User: The target is the autoproteolytic subunit of translesion error-prone DNA polymerase V, from Betaproteobacteria: MSLDAHLVEHREATFFARVAGDSMTGFGIHDGDLLVVDRAREAADRSVVIAVVDGEFTVKQLCRLPEGVLLRACGQGHGDILVTAEQNLTIWGVVRWAIHRV

The starting antibody Fv is: VH: EVQLQQSGPGLVKPSQTLSLTCAISGDPNPRELALWNWIRQSPSRGLEWLGRTSLLFPDWNDYAVSVKSRITINPDTSKNQFSLQLNSVTPEDTAVYYCARFEVELRHDGPIISDSVWGQGTMVTVSS VL: QAVVTQPASVSGSPGQSITISCTGTSSDIGNYNYLSWYQQHPGKAPKLIIYEVSKRPSGISYRFSGSKSGNTASLTISGLQAEDEANYYCSSYGSGLSFGGGTKVTVL

Modelled complex:
Amino acid sequence: MSLDAHLVEHREATFFARVAGDSMTGFGIHDGDLLVVDRAREAADRSVVIAVVDGEFTVKQLCRLPEGVLLRACGQGHGDILVTAEQNLTIWGVVRWAIHRV
Amino acid sequence: EVQLQQSGPGLVKPSQTLSLTCAISGDPNPRELALWNWIRQSPSRGLEWLGRTSLLFPDWNDYAVSVKSRITINPDTSKNQFSLQLNSVTPEDTAVYYCARFEVELRHDGPIISDSVWGQGTMVTVSS
Amino acid sequence: QAVVTQPASVSGSPGQSITISCTGTSSDIGNYNYLSWYQQHPGKAPKLIIYEVSKRPSGISYRFSGSKSGNTASLTISGLQAEDEANYYCSSYGSGLSFGGGTKVTVL
Repeated sequence: MSLDAHLVEHREATFFARVAGDSMTGFGIHDGDLLVVDRAREAADRSVVIAVVDGEFTVKQLCRLPEGVLLRACGQGHGDILVTAEQNLTIWGVVRWAIHRV
Repeated sequence: EVQLQQSGPGLVKPSQTLSLTCAISGDPNPRELALWNWIRQSPSRGLEWLGRTSLLFPDWNDYAVSVKSRITINPDTSKNQFSLQLNSVTPEDTAVYYCARFEVELRHDGPIISDSVWGQGTMVTVSS
Repeated sequence: QAVVTQPASVSGSPGQSITISCTGTSSDIGNYNYLSWYQQHPGKAPKLIIYEVSKRPSGISYRFSGSKSGNTASLTISGLQAEDEANYYCSSYGSGLSFGGGTKVTVL
């Protein structure tokens, strides 16, 4: 089995990022994971994304609400961000896989 | 394995623009997110972070408040380099300038720097 | 402006342990694990030796260890050697990267 053929949908738009901490364990993403990120994919409601909020890269779940966009973490003691019109939000890419080394 | 080679003039006159270039070689994972920084060091102010870019997201930059009105960091992925421009310099901008690659791990509230590779440094003197 | 503060100098004899402190606020150190330590020899660029309070990048000696308590982080160098004579900077990550004023370590 080729990992590229299995994990990579858009080769030219596929990028990688490392994760630290436990804020995303509710989405199956753990400390030290390597994320496979698709930058050609449009984020849907409840997609896990790498976002830039006010210039800062972060990993969150994107949730669309009547009052705006919510960026969620899912772990003990970690807060959500309701993105306001005053904040600059860019979706860097959609997380497709988390590769966890045991 | 990653190496950063700096270039640019070491003497700049007051009110002119300081321009430096950082050439990148030996990056085994150019598709992995890293942050590319300019940092300077002087006896009076010590180490001072100036700003950063991702290279992978070229219209994104983050600049230190102290220089935000005068600084531009330009990524150039086609040449595998990134540059610093600092406008309207004064003698207080005299320092050793470093470029640096920071390996990062993302959290919910920002990146953690897990490793770093620095250029050799460029002494820049701002003087008439 | 410095977000964190360090002593100007610390000295020790070969083979001993020394500790360098780095004090900030709860928003710089106490509530977060974004603290790093850099070593800089004269004429050289800084080198990351500790990140996330206590983790070592690959290739960094076990003689270097880090910890924190409250708003103070500590770098400990055990088995002090002549090549450890350098400047040491703590660094916190907030809205950008902030460095302490540096601590000169002298090996007696």

Where do they meet?

Reply: The heavy chain (HC) covers target strands bearing Phe15, Phe16, Phe57 and Trp92, and pairs with the target backbone at Phe16, Arg18 and Ala20. Both it and the light chain (LC) reach target Glu56. Numbering is sequential along each chain. All structures and binding outcomes here are computed, not measured. Each candidate is built on the best design so far, called the reference, and compared with it.

User: Is HC Leu56 to Tyr enhancing, neutral or detrimental for affinity?

Reply: Neutral, by prediction, so the reference stays. Leucine lies against target Phe15 and Trp92, and its backbone hydrogen-bonds to target Arg39. Tyrosine keeps only Phe15, suggesting the other contacts are dispensable.

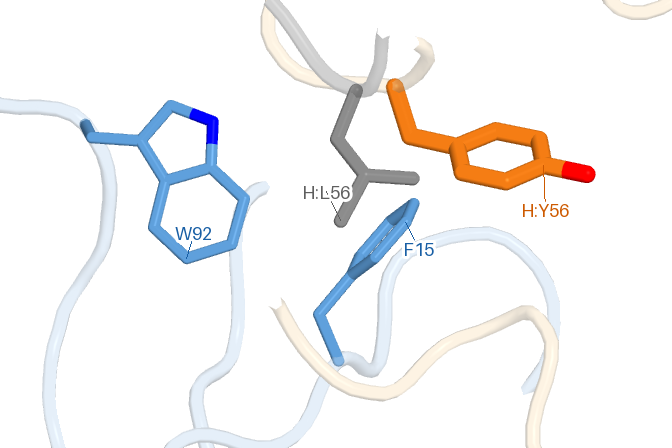
HC Leu56 to Tyr beside target Phe15 and Trp92, with the old side chain gray, the new orange and the target blue. Only one of the repeated predictions is pictured each time, with dashes for its possible hydrogen bonds; the text counts only contacts that most of the models share.

User: Would HC His108 to Phe disrupt binding?

Reply: No, modelled binding looks undisturbed. The nonpolar ring loses histidine's hydrogen bond to target His78 and its packing there and at Lys60, but retains Ser23 and a backbone bond to Thr58. With no gain, histidine stays.

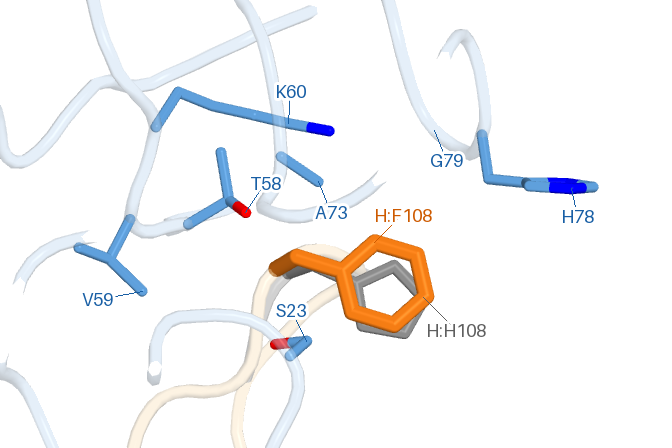
HC His108 to Phe near target Ser23, Lys60 and His78.

User: Does HC Glu105 to His make this binder stickier?

Reply: Yes, it is predicted to be stickier and becomes the reference. Both side chains rest on target Arg18 and Ala20, so their contacts do not explain the gain. Shedding a negative charge may contribute.

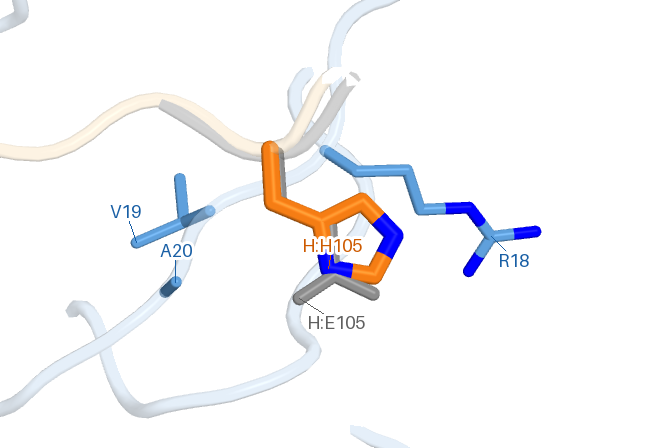
HC Glu105 to His beside target Arg18 and Ala20.

User: Rate HC Leu56 to Thr, Phe57 to Trp and Leu106 to Phe together: helps, hurts or neutral?

Reply: It hurts predicted binding badly and is dropped. HC Thr56 loses target Trp92, while HC Trp57 adds target Arg39. HC Phe106 trades target Ile50 for Ala17, which HC Leu33 stops touching. The ring may fit this hydrophobic patch less well than leucine, though no mutation is isolated.

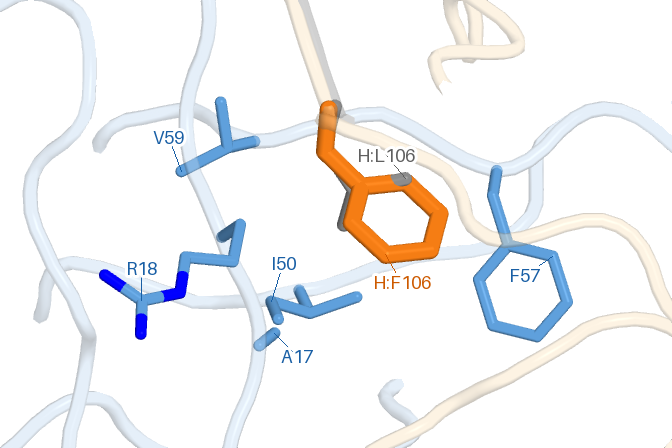
HC Leu106 to Phe among target Ala17, Ile50 and Phe57.

User: How would you classify the effect of HC Leu35 to Asn?

Reply: Strongly detrimental to computed affinity, so leucine stays. It sits against target Phe57, whereas asparagine makes no lasting contact, and HC Arg107 also loses its backbone bond to target Val59. Either loss could matter in this setting.

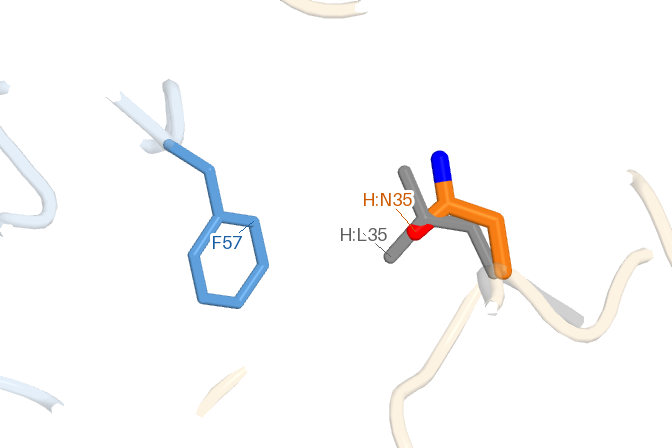
HC Leu35 to Asn beside target Phe57.

User: Would HC Ser54 to Thr disrupt binding?

Reply: No, predicted binding is about the same, and the reference stands. Threonine, with its extra methyl group, reaches target Phe57 where serine has no stable contact. That may be offset by HC Phe57 losing target Val52 and Phe57.

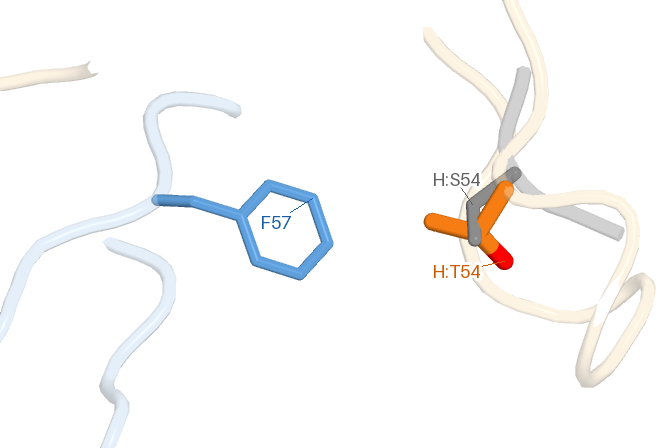
HC Ser54 to Thr beside target Phe57.

User: Do HC Glu32 to Trp, HC Leu35 to Val and LC Tyr93 to His make it stickier?

Reply: No, less sticky in the model, so none is kept. Tryptophan gains target Leu34 but gives up the salt bridge to target Arg18. The shorter valine misses target Phe57, and histidine keeps tyrosine's hydrogen bond to target Glu56 without its packing. Their separate costs are unknown.

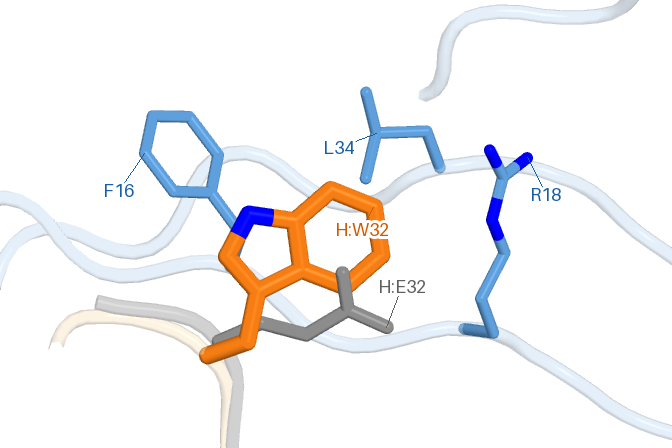
HC Glu32 to Trp near target Phe16, Arg18 and Leu34.

User: Does HC Gly110 to Ile help, hurt or do neither?

Reply: Neither, by prediction, so glycine stays. Glycine grazes target Phe57 and Thr58, and isoleucine only brushes target Glu56, so the added bulk seems to find no pocket.

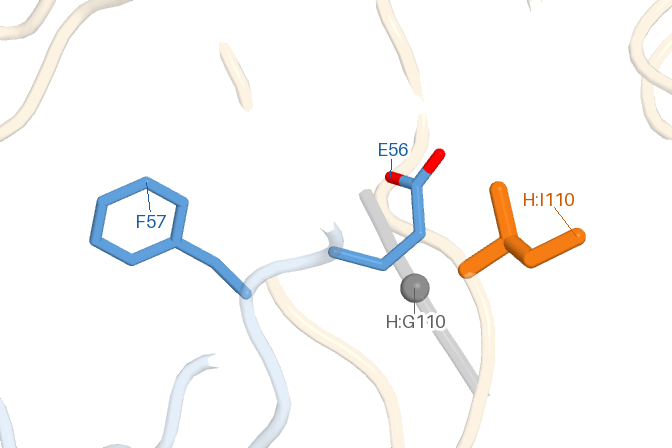
HC Gly110 to Ile near target Glu56 and Phe57.

User: Classify the combination of HC Arg31 to His, Leu56 to Gly, Arg107 to Phe and His108 to Asp.

Reply: Severely detrimental to predicted affinity, and discarded. The candidate cannot be placed reliably on the target, so its contacts are unknown. It alters all three HC loops, including Arg31, which bonds to the target backbone, and His108, which bonds to target Ser23 and His78.

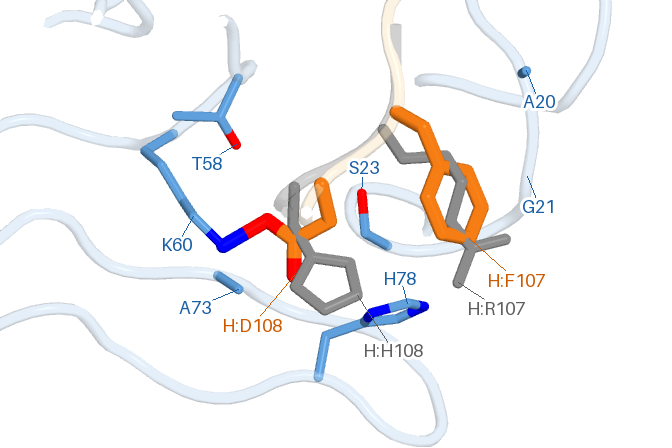
HC His108 to Asp and Arg107 to Phe near target Ala20, Ser23 and His78.

User: Would HC Leu33 to Tyr, Arg52 to Val, Arg107 to Ile and Gly110 to Leu disrupt binding?

Reply: Yes, modelled binding is heavily disrupted, and the reference holds. No dependable bound structure emerges. Tyrosine might crowd the space HC Leu33 fills among target Ala17, Phe57 and Trp92, and valine cannot reproduce HC Arg52's salt bridge to target Glu56.

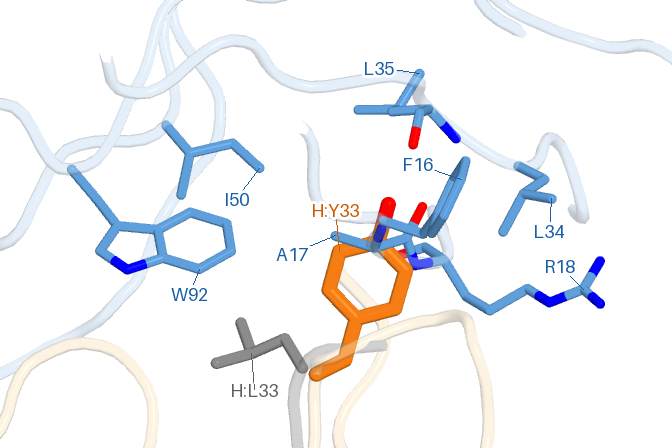
HC Leu33 to Tyr, overlaid on the reference pose, near target Phe16, Ala17 and Trp92.

User: Do HC Arg31 to Tyr, HC Arg52 to Thr and LC Tyr93 to Leu make it stickier?

Reply: No, it is expected to be less sticky and is set aside. HC Tyr31 loses arginine's hydrogen bonds to the target backbone at Arg11, Glu12 and Thr14. The other mutations strip target Glu56 of its salt bridge and hydrogen bond, plausibly a cost for a charged group at an interface.

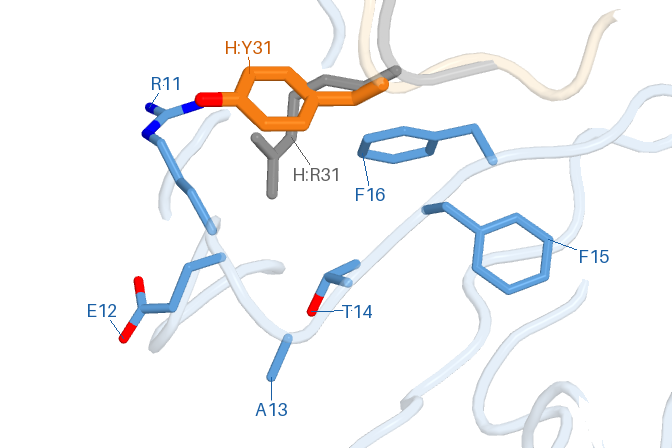
HC Arg31 to Tyr along target Arg11 through Phe16.

User: Rate HC Leu35 to Glu, Leu56 to Ile, Arg107 to Asn and Ile112 to Pro together.

Reply: Neutral in the prediction, and not adopted. HC Ile56 preserves packing with target Phe15 and Trp92, HC Asn107 loses backbone bonds to target Thr58 and Val59, and HC Pro112 loses a faint touch on target Ala20. HC Glu35 leaves target Phe57, so that contact is not always essential. The contacts do not explain why this fares so much better than HC Asn35.

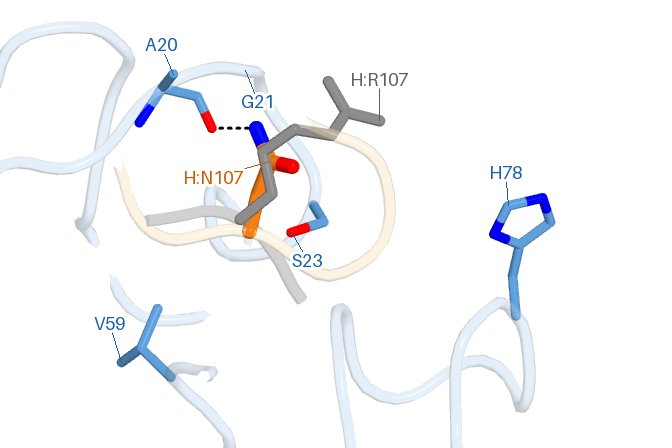
HC Arg107 to Asn near target Ala20, Ser23 and Val59.

User: Are HC Arg52 to Thr, Phe57 to Leu and Arg107 to Leu jointly enhancing, neutral or detrimental?

Reply: Detrimental to computed affinity, so the reference remains. The salt bridge to target Glu56 disappears again. The smaller HC Leu57 gains target Arg39 but loses Val52, Phe57 and Thr90, and HC Leu107 retains only target Ala20. Blame cannot be assigned to one mutation.

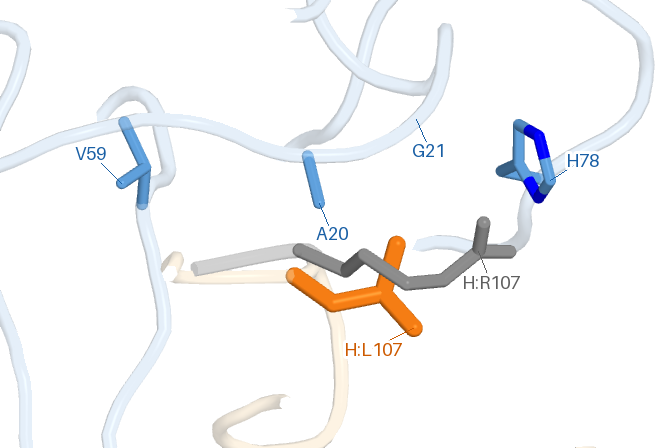
HC Arg107 to Leu near target Ala20 and Val59.

User: Would HC Glu32 to Arg disrupt binding?

Reply: No, predicted binding holds level, and glutamate stays. Arginine replaces the salt bridge to target Arg18 with a nearby like charge, but keeps target Phe16 and adds Leu34. That packing may compensate.

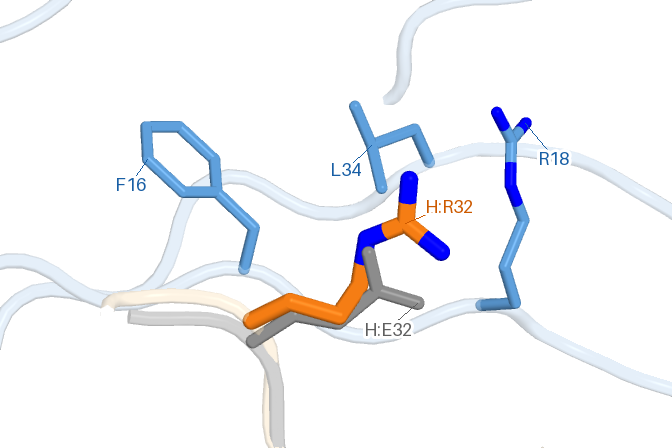
HC Glu32 to Arg near target Phe16, Arg18 and Leu34.

User: Do HC Ile112 to Val, HC Ser114 to Ala and LC Gly96 to Lys make it stickier?

Reply: Yes, stickier in the model, and all three enter the reference. Valine settles against target Ala20, which isoleucine only skims, while the other positions make no lasting contact before or after. Elsewhere, HC Trp60 gains target Trp92 and HC Arg31 loses some hydrogen bonds. A closer fit is plausible, but credit belongs to the set.

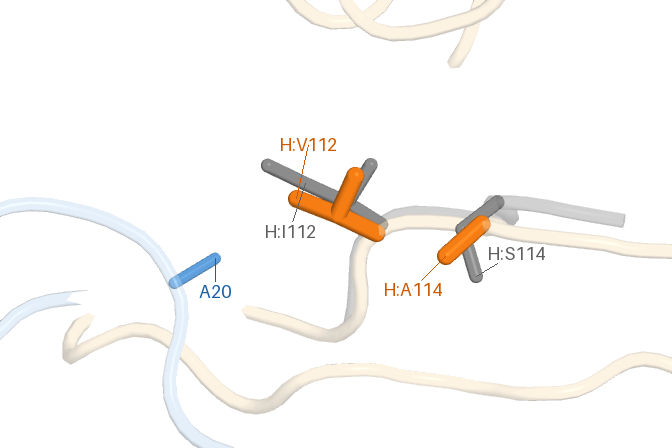
HC Ile112 to Val and Ser114 to Ala, with target Ala20.

User: Rate HC Arg31 to Thr, Ser54 to Thr and Asp59 to Lys, with LC Asn33 to Lys.

Reply: This helps predicted binding and becomes the reference. HC Thr31 loses the bond to target Arg11 but preserves packing and backbone pairing with target Phe16. HC Thr54 now meets target Phe57 and Trp92, although that mutation alone is neutral on an earlier reference. HC Arg52 adds a bond to the backbone of target Gly55. Neither lysine position contacts the target steadily, so any contribution may be electrostatic or indirect.

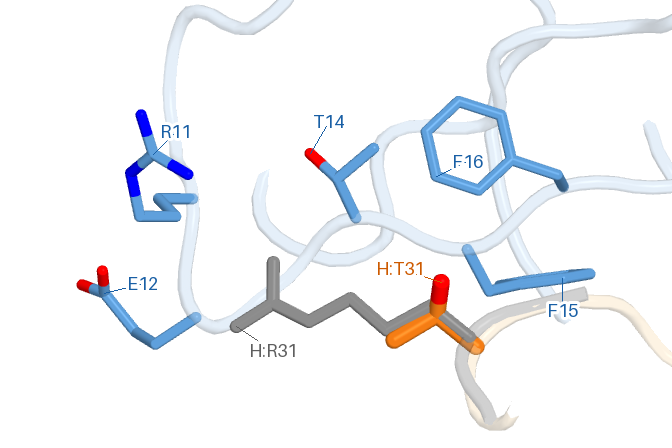
HC Arg31 to Thr near target Arg11, Phe15 and Phe16.

User: Classify the effect of LC Leu97 to Ile.

Reply: Neutral for modelled affinity, so leucine stays. Neither isomer engages the target, which probably explains it.

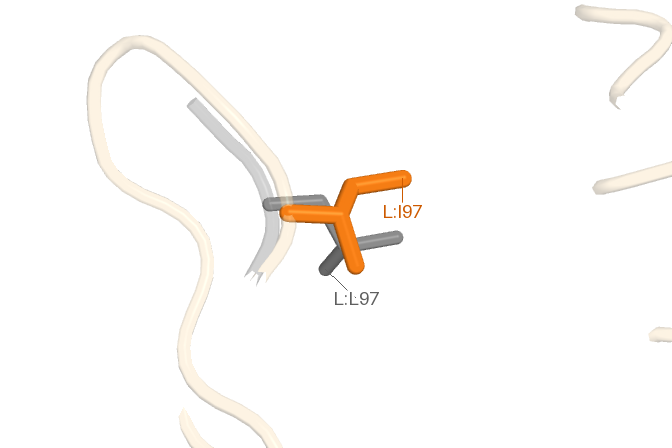
LC Leu97 to Ile, with no target residue close enough to draw.

User: Would LC Asn31 to Gly disrupt binding?

Reply: No, computed binding looks undisturbed, and the reference is unchanged. Asparagine has no stable target contact to lose, and glycine adds none.

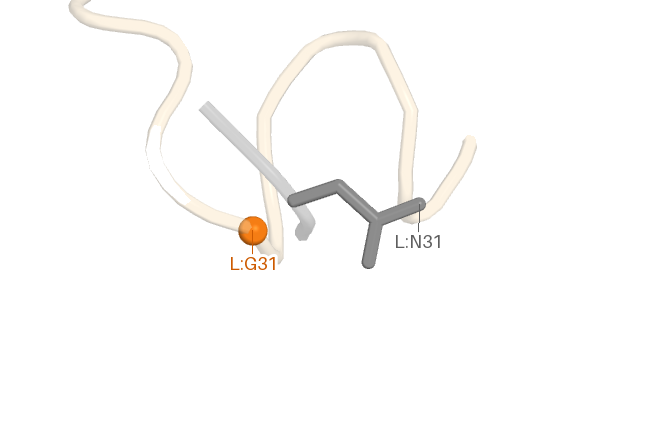
LC Asn31 to Gly, with no target residue near enough to show.

User: Which design is best overall?

Reply: The current reference, predicted to bind far better than the start: VH: EVQLQQSGPGLVKPSQTLSLTCAISGDPNPTELALWNWIRQSPSRGLEWLGRTTLLFPKWNDYAVSVKSRITINPDTSKNQFSLQLNSVTPEDTAVYYCARFEVHLRHDGPVIADSVWGQGTMVTVSS VL: QAVVTQPASVSGSPGQSITISCTGTSSDIGNYKYLSWYQQHPGKAPKLIIYEVSKRPSGISYRFSGSKSGNTASLTISGLQAEDEANYYCSSYGSKLSFGGGTKVTVL

It carries HC Thr31, Thr54, Lys59, His105, Val112 and Ala114, plus LC Lys33 and Lys96.

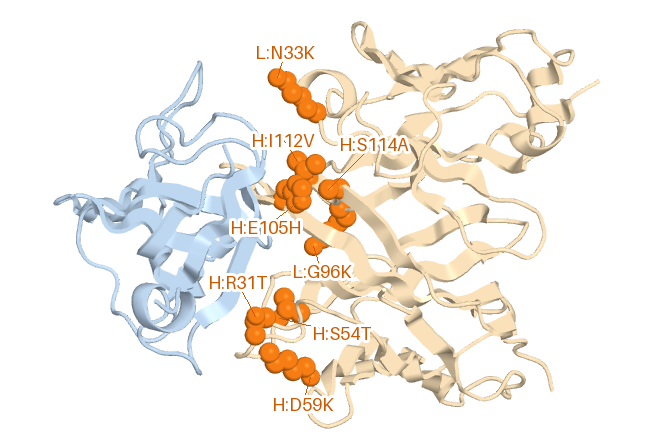
The final complex, with the target pale blue, the binder pale orange and mutated side chains as orange spheres.

User: What does this target want from a binder?

Reply: The predictions favor backbone pairing surrounded by hydrophobic packing. HC positions 31 and 33 pair with target Phe16, and HC 106 with target Arg18 and Ala20. Leucines at HC 33, 35 and 106, with HC Thr54 and Trp60, cover target Phe57. Target Glu56 is best met by positive HC Arg52 and hydrogen-bonding LC Tyr93. Near target Ala20, histidine beats glutamate at HC 105, and compact HC Val112 fits.

HC 32, 56 and 108 tolerate some substitution. Every improvement makes the binder more positive, but HC Glu32 to Arg suggests charge alone is insufficient. The predictions disfavor asparagine at HC 35. They also argue against removing HC Arg52 or putting aromatic rings at HC 33 or 106, though that evidence comes only from combined mutations.